Target, an IPT/TIG domain-containing protein from Deinococcus (possibly one domain of it): MLLALGCALGLASCAPTITPTAPPAPVIDSGGADLRLDMQSGAQVISFKAGAQAALATTLTLTGNGLAVNDKSCTAQGQQIVCTLPTISATKTYVLPSRGVSKVTASYSRADGKTYTLTAP

Starting binder, a nanobody: QVQLVESGGGLVQPGGSLRLSCAASRSLSEFLFLGWYRQAPGKERESVASHFDNGDTEYADSVKGRFTISRDNAKNTVYLQMNSLKPEDTAVYYCTTLRRGSTPFSWGQGTQVTVSS

Backbone model:
């Protein structure tokens, strides 16, 4: 029995099912991931820490005025900058020097199959 | 889109070993993540072992030192070597992947592992 798309959505004993991708609201990331927008050595820095588990498929969306980043993971998209980060190992931090950012949102997945969101400041 | 087929499950006595295999329908280089999950009756599904595209691995604390995830790129296959098996390891084991540029994880149908006298 091929259960992928043919699982008829509810065919009894299908295991495993794809966990619904919509997270509960509000979404709290208990794994200790952390997103910060700080000043370091007189420069604005975004830092994203993965927490206890690796962060997969991470995107950062930067909003602000006079936005600039010097990072190849980032591209301008309209009035925002969107950065697609490599896989970030557990406990590791990705550091993104920036300018003009007033808000950053991280969207990422974990090995649990769920998607998480953090916003800074 | 991605098909995953697990094999190698079965009945084994405590202290025994099993090797699970997961054959993927695509090159393993296409995945950000390859992993093994398990679900015991009445319990939530839990991550057991993970292999990331950057080469890192992660293991649940309950299996560290006993289980090893590995891959064979030529065969598009991921393995879980399970040694020193305990009754607590009894579960359905699932292979899962996250393909680069894809949102939903892909899952296999699972293979039963039973550790019992």
């Amino acid at each position: 029995m091929l259960l992928a798309l043919g699982c008829a959505l509810g065919l009894a004993s299908c295991a495993p099912t794809i966990t619904p991708t919509a997270p509960p609201a509000p979404v709290i990331d208990s794994g200790g991931a952390d997103l910060r927008l700080d000043m370091q050595s007189g420069a604005q820095v975004i830092s994203f820490k993965a927490g206890a588990q690796a962060a997969l498929a991470t995107t950062l969306t930067l909003t602000g005025n006079g936005l600039a980043v010097n990072d190849k993971s980032c591209t301008a998209q309209g009035q925002q900058i969107v950065c697609t980060l490599p896989t970030i190992s557990a406990t590791k931090t990705y550091v993104l020097p920036s300018r003009g950012v007033s808000k950053v949102t991280a969207s990422y997945s974990r090995a649990d199959g769920k998607t998480y969101t953090l916003t800074a400041p | 889109q991605v098909q995953l087929v697990e094999s190698g499950g079965g009945l084994v006595q405590p202290g025994g070993s099993l090797r699970l295999s997961c054959a993927a329908s695509r090159s393993l280089s296409e995945f950000l993540f390859l992993g093994w999950y398990r679900q015991a009756p009445g319990k939530e599904r839990e991550s057991v072992a993970s292999h990331f595209d950057n080469g890192d691995t992660e293991y649940a604390d309950s299996v560290k030192g006993r289980f090893t995830i590995s891959r064979d790129n030529a065969k598009n296959t991921v393995y879980l070597q399970m040694n020193s098996l305990k009754p607590e390891d009894t579960a359905v084991y699932y292979c899962t992947t996250l393909r680069r540029g894809s949102t939903p994880f892909s899952w296999g149908q699972g293979t039963q592992v039973t550790v019992s006298s």

The site comprises target loop residues Gln53, Ala54, Leu56, Ala57, Thr87, Ser89, Ala111 and Asp112, and strand residues Ser109, Arg110, Gly113, Lys114 and Thr115. Numbering is sequential along each chain, not an antibody scheme. All structures and shifts in binding are computed, and none is confirmed by measurement. Each mutant is made from and compared with the incumbent, the best design so far.

The first mutant combines Glu58Ile in CDR2 with Phe105Leu in CDR3. Glu58 hydrogen-bonds to the backbone of target Ala54, and Phe105 rests against target Gly113. Carrying these changes, the binder is predicted to attach less firmly. No reliable pose emerges, but isoleucine's side chain cannot hydrogen-bond, which may contribute.

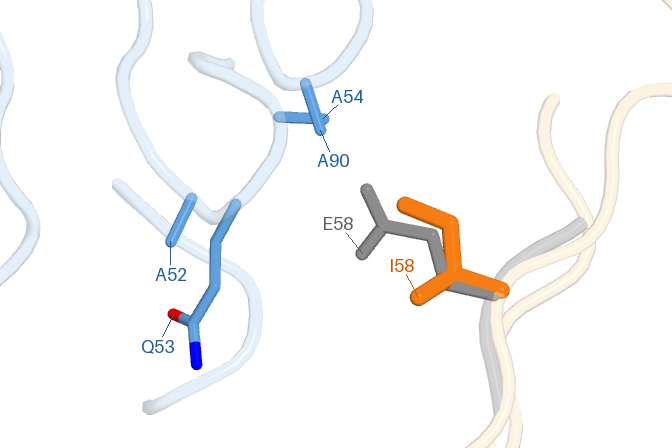
Glu58Ile near target Gln53 and Ala54, with the old side chain gray, the new one orange and target residues blue. These views use one predicted model apiece and draw its polar contacts as dashes; the text follows the consensus of the predictions, so the two can differ.

Phe52His (CDR2) comes with Leu98Phe (CDR3). Both original residues touch target Leu56, and Phe52 also meets target Ala54 and Thr87. Predicted binding is down against the incumbent. The placement is uncertain; a polar ring and added bulk could each disturb the packing around that leucine.

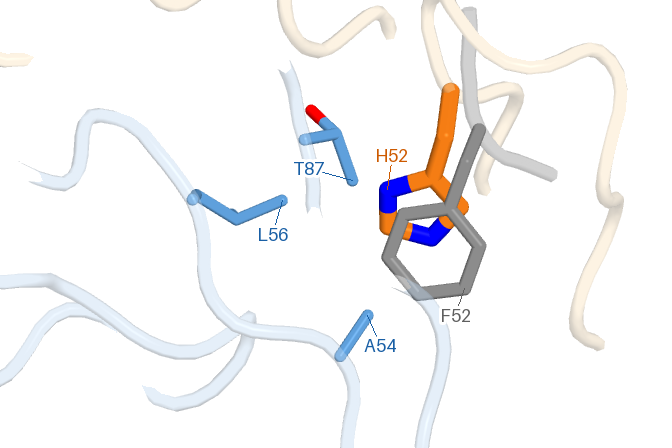
Phe52His beside target Ala54, Leu56 and Thr87.

Asp53Glu and Phe105Asp alter the CDR2 hydrogen bond to target Thr87 and the ring over target Gly113. The computed consequence is weakened binding, with no dependable pose. Glutamate may overreach the threonine, while aspartate puts charge where a nonpolar face lay.

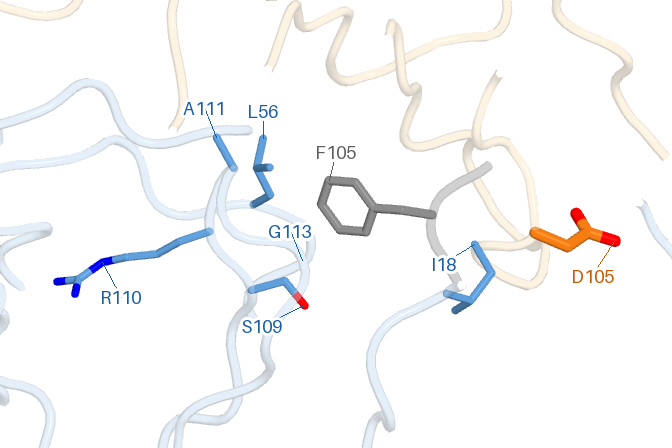
Phe105Asp near target Ser109, Ala111 and Gly113.

Asp53Tyr and Phe105Leu revisit the same contacts with target Thr87 and Gly113. This binder is expected to hold less firmly. Its position is unresolved, though tyrosine may be too large to reproduce aspartate's short hydrogen bond.

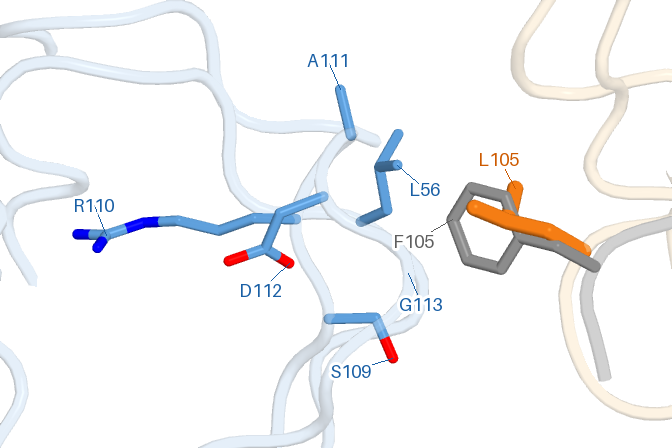
Phe105Leu near target Ser109, Asp112 and Gly113.

Phe52Leu and Asp56Tyr both fall in CDR2, where Phe52 covers target Ala54, Leu56 and Thr87, and Asp56 hydrogen-bonds to target Ser89. Modelled binding drops below the incumbent's. No trustworthy pose results, and losing the serine's partner is one possible cause.

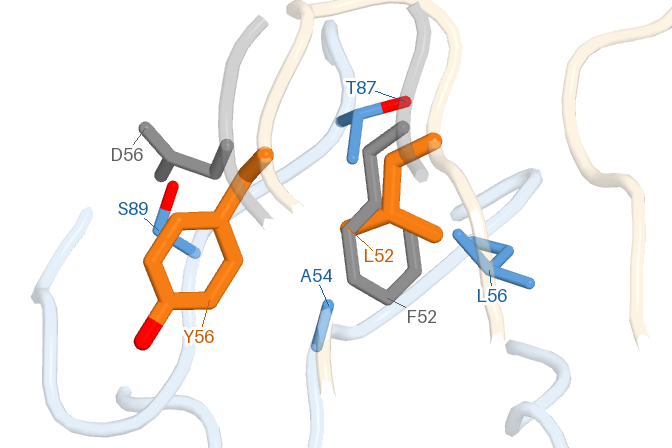
Phe52Leu and Asp56Tyr with target Ala54, Leu56, Thr87 and Ser89.

Phe105Tyr adds a hydroxyl to the ring against target Gly113, and Ser106Asp replaces a neighbor with no lasting target contact. The predicted result is weaker binding. The complex is too uncertain to show whether the hydroxyl or the charge is responsible.

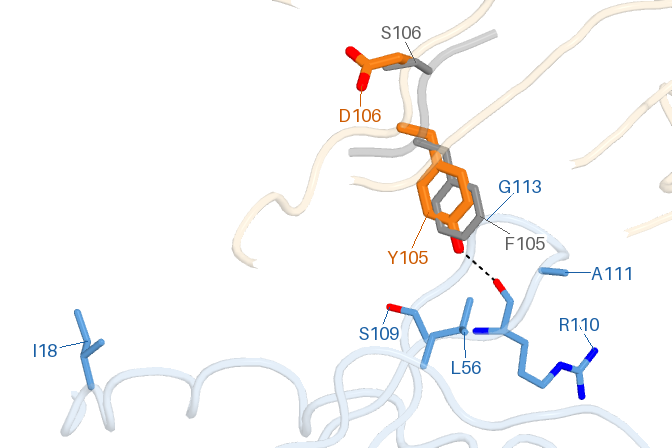
Phe105Tyr and Ser106Asp near target Ser109, Arg110 and Gly113.

In CDR1, Leu32Ile changes a residue that grazes target Leu56, Ala57 and Thr87, and Phe33Glu changes one lying against target Leu56 and Ala111. With both, the binder is predicted to attach less firmly. No pose is convincing, and burying a carboxylate between nonpolar side chains would plausibly be costly.

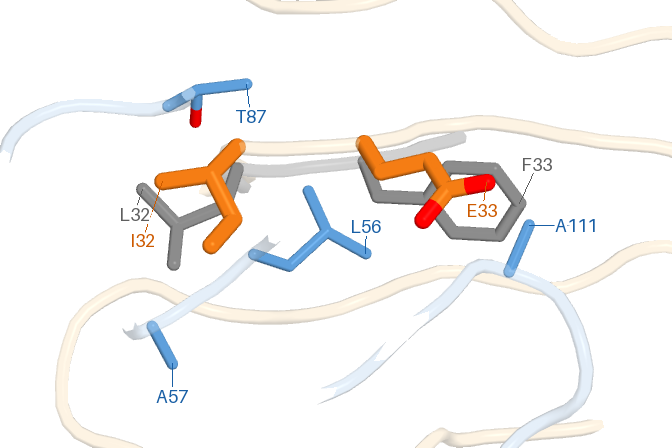
Leu32Ile and Phe33Glu with target Leu56, Ala57, Thr87 and Ala111.

Phe33Met and Glu58Phe replace the ring touching target Leu56 and Ala111 and the hydrogen-bond partner of the target's Ala54 backbone. Computed binding is down, again without a reliable placement. Like the earlier isoleucine, phenylalanine at 58 cannot supply that bond.

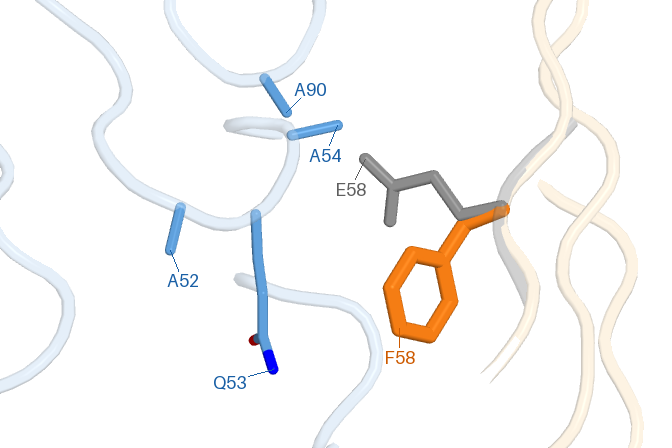
Glu58Phe near target Gln53 and Ala54.

Leu34Met changes a CDR1 residue with no persistent target contact, and Phe105Leu changes the ring on target Gly113. The predicted consequence is strengthened binding, and this mutant becomes the incumbent. The pose shifts and Leu105 touches target Asp112 and Gly113, while the binder's framework Tyr37 loses its packing against target Ala111 and Asp112 and its bond to the Asp112 backbone. Met34 stays off the target, so any effect is probably indirect. Leu105 also appeared in two losing mutants, and neither change can be credited alone.

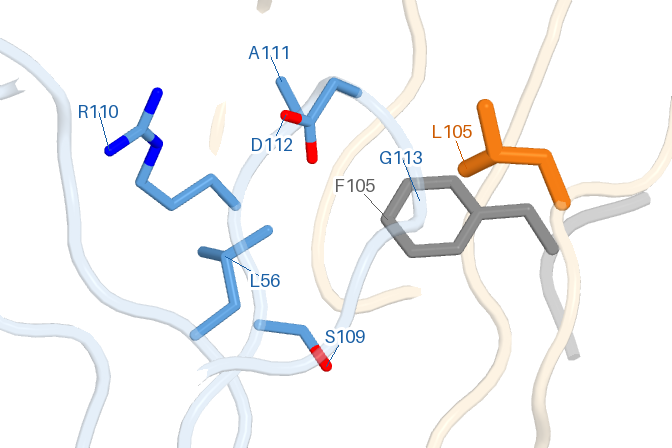
Phe105Leu beside target Asp112 and Gly113.

Leu32Trp enlarges the residue brushing target Leu56, Ala57 and Thr87, while Leu105Thr shortens the one against target Asp112 and Gly113. The binder is expected to attach far less firmly. No clear pose is found; tryptophan may crowd the loops, and threonine offers less nonpolar surface.

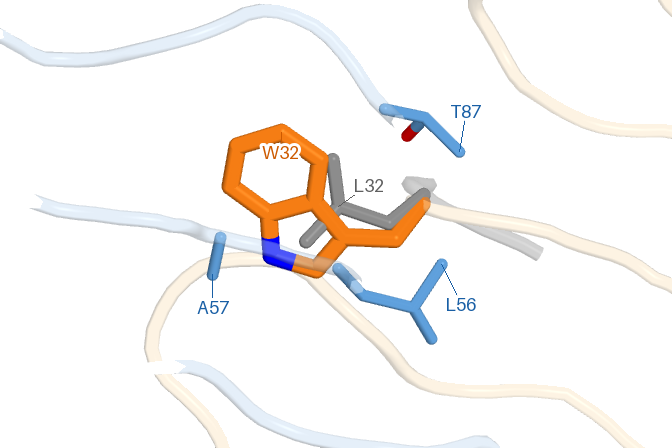
Leu32Trp beside target Leu56, Ala57 and Thr87.

Leu32Met alters the same light contact, and Glu58Asn shortens the side chain bonded to the backbone of target Ala54. Predicted binding falls far below the incumbent's. The placement is unreliable. Asparagine can hydrogen-bond, but may lack the reach or charge of glutamate.

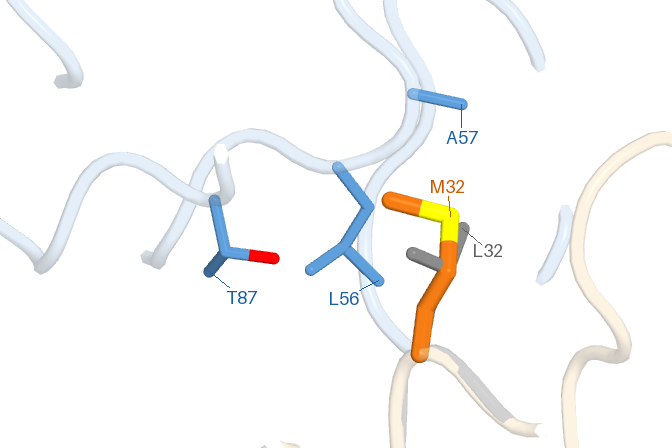
Leu32Met beside target Leu56, Ala57 and Thr87.

Phe33Met and Phe52Leu remove rings that both touch target Leu56 and Ala111, with Phe52 also meeting target Ala54. The modelled consequence is stronger binding, so both changes enter the incumbent. Met33 touches target Ala111 and Leu52 touches target Leu56, while binder Tyr37 loses its bond to the Ala111 backbone. Contacts shrink, so they do not explain the gain, though slimmer side chains may fit more comfortably. Each change lost earlier with another partner and on another background.

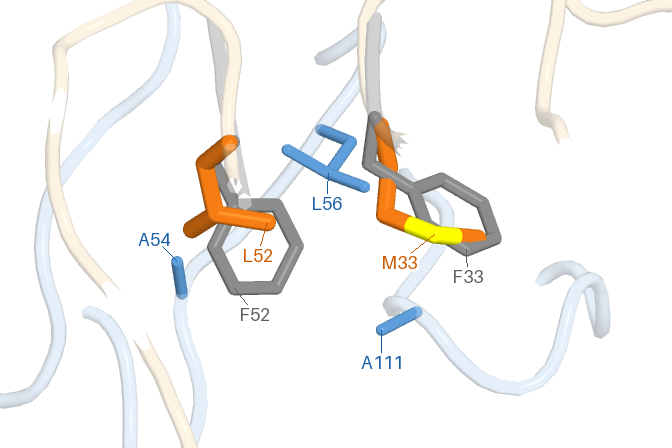
Phe33Met and Phe52Leu with target Ala54, Leu56 and Ala111.

Met33Leu and Leu52Phe replace the residues now touching target Ala111 and Leu56, respectively. Carrying them, the binder is predicted to hold far less firmly. Yet Leu33 meets both those target residues, and Phe52 meets both plus target Ala54. More contact evidently need not mean a better fit, and a branched side chain beside a rigid ring may be strained.

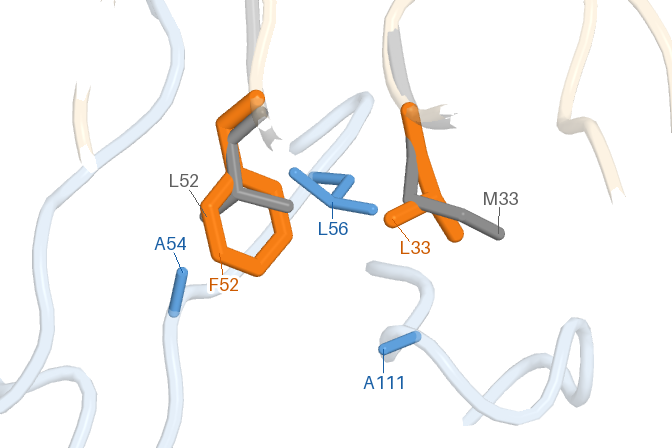
Met33Leu and Leu52Phe with target Ala54, Leu56 and Ala111.

Met33Arg with Leu52Phe alters the same contacts with target Ala111 and Leu56. Computed binding is down against the incumbent. Arg33 lies along target Leu56 and Ala111, and Phe52 against target Ala54 and Leu56. The loss is smaller than with Leu33, perhaps because an unbranched chain adapts better beside Phe52, despite its charge.

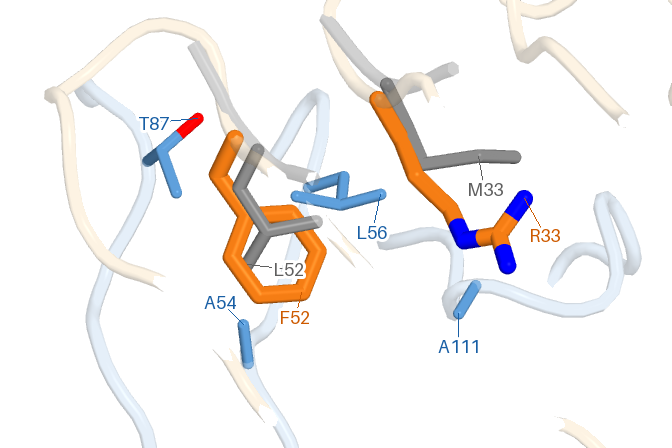
Met33Arg and Leu52Phe with target Ala54, Leu56, Thr87 and Ala111.

Leu32Gln changes a residue now resting against target Leu56 and Ala57, and Pro104Ser changes a CDR3 residue with no stable target contact. The predicted consequence is roughly preserved binding, and the incumbent stays. Gln32 keeps target Leu56 and hydrogen-bonds to target Thr87 and the Ala57 backbone, while Ser104 remains uninvolved. Binder Met33 gains target Leu56, and binder Tyr37 regains the Ala111 backbone bond and Asp112 packing. However, binder Leu52 leaves target Leu56 and binder Leu105 leaves target Asp112, so gains and losses may cancel.

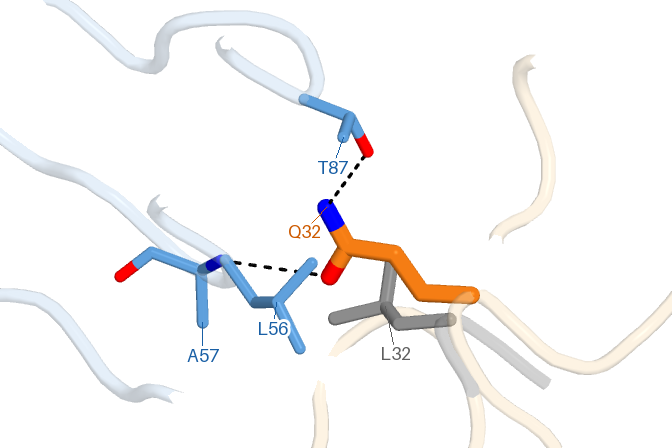
Leu32Gln beside target Leu56, Ala57 and Thr87.

Pro104Val replaces that same noncontacting proline, and Leu105Phe restores the ring where leucine touches target Asp112 and Gly113. This binder is predicted to attach more firmly and becomes the incumbent. In a shifted pose, Phe105 lies against target Ser109 and Gly113. Binder Met33 gains target Leu56, and binder Tyr37 recovers the Ala111 backbone bond and Asp112 packing. Val104 makes no lasting contact, but removing proline may let the loop lay the ring flat on the strands. The two contributions cannot be separated.

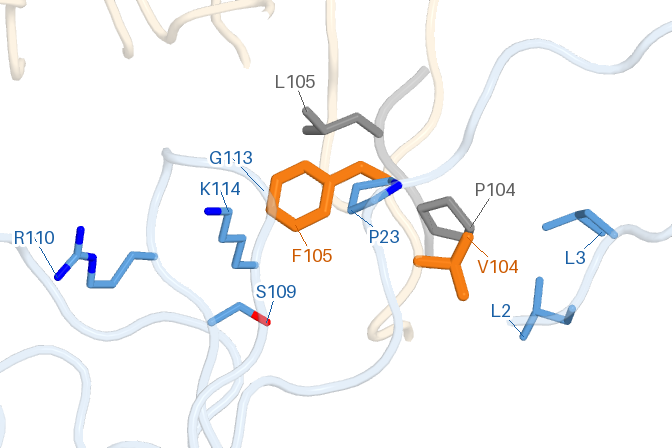
Pro104Val and Leu105Phe near target Ser109, Arg110, Gly113 and Lys114.

Asp53Ser and Asp56Leu replace the CDR2 carboxylates bonded to target Thr87 and Ser89. Predicted binding is far down against the incumbent, and no credible pose remains. Serine may fall short of its partner and leucine's side chain cannot hydrogen-bond, so both anchors may be lost together.

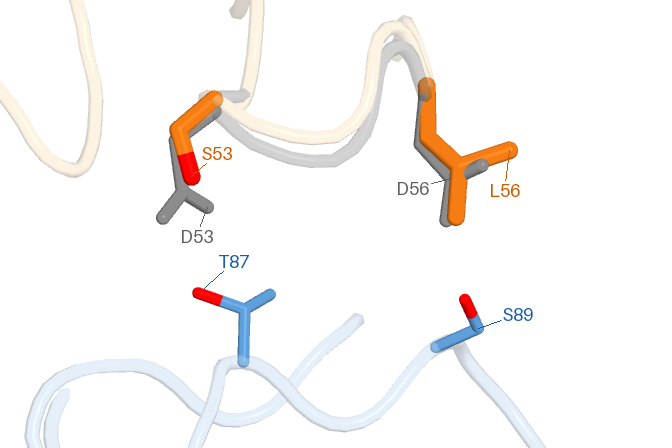
Asp53Ser and Asp56Leu with target Thr87 and Ser89.

The best design overall differs from the start by Phe33Met, Leu34Met, Phe52Leu and Pro104Val. It is predicted to bind far better than the starting nanobody, with moderate confidence in the modelled interface.

Final sequence: QVQLVESGGGLVQPGGSLRLSCAASRSLSEFLMMGWYRQAPGKERESVASHLDNGDTEYADSVKGRFTISRDNAKNTVYLQMNSLKPEDTAVYYCTTLRRGSTVFSWGQGTQVTVSS

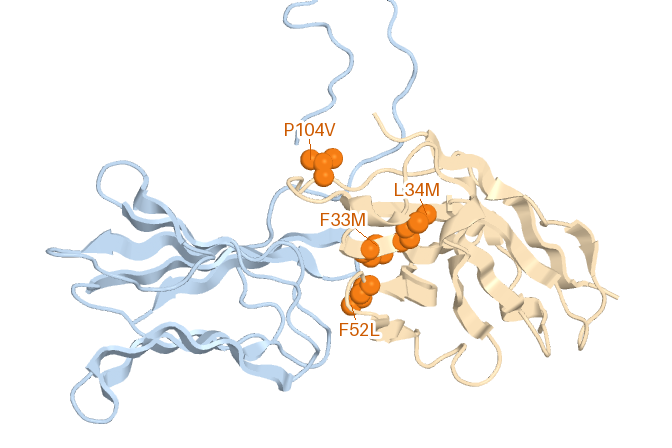
The final complex, with the target pale blue, the binder pale orange and side chains that differ from the start as orange spheres.

The predictions favor a nonpolar center with hydrogen bonds around it. Binder Met33, Leu52 and Leu98 gather around target Leu56, with Met33 also touching target Ala111 and binder Leu32 touching target Ala57. The flexible, medium-sized pairing at 33 and 52 is preferred to the original rings. Binder Phe105 covers target Ser109 and Gly113, and winning designs carry phenylalanine or leucine there. Met34 and Val104 accompany gains without steadily touching the target.

On the polar side, the predictions favor keeping binder Asp53 for target Thr87, Asn54 and Asp56 for target Ser89, and Glu58 for the backbone of target Ala54. Binder Tyr37 hydrogen-bonds to the target backbone from Ala111 to Gly113 in the final model.

They disfavor replacing the acids at 53, 56 or 58, placing charge at 33, adding bulky rings at 32 or 98, and putting polar side chains at 105. Every mutant carries paired changes, so these preferences are inferences, and a change that loses in one combination can still belong to a winner in another.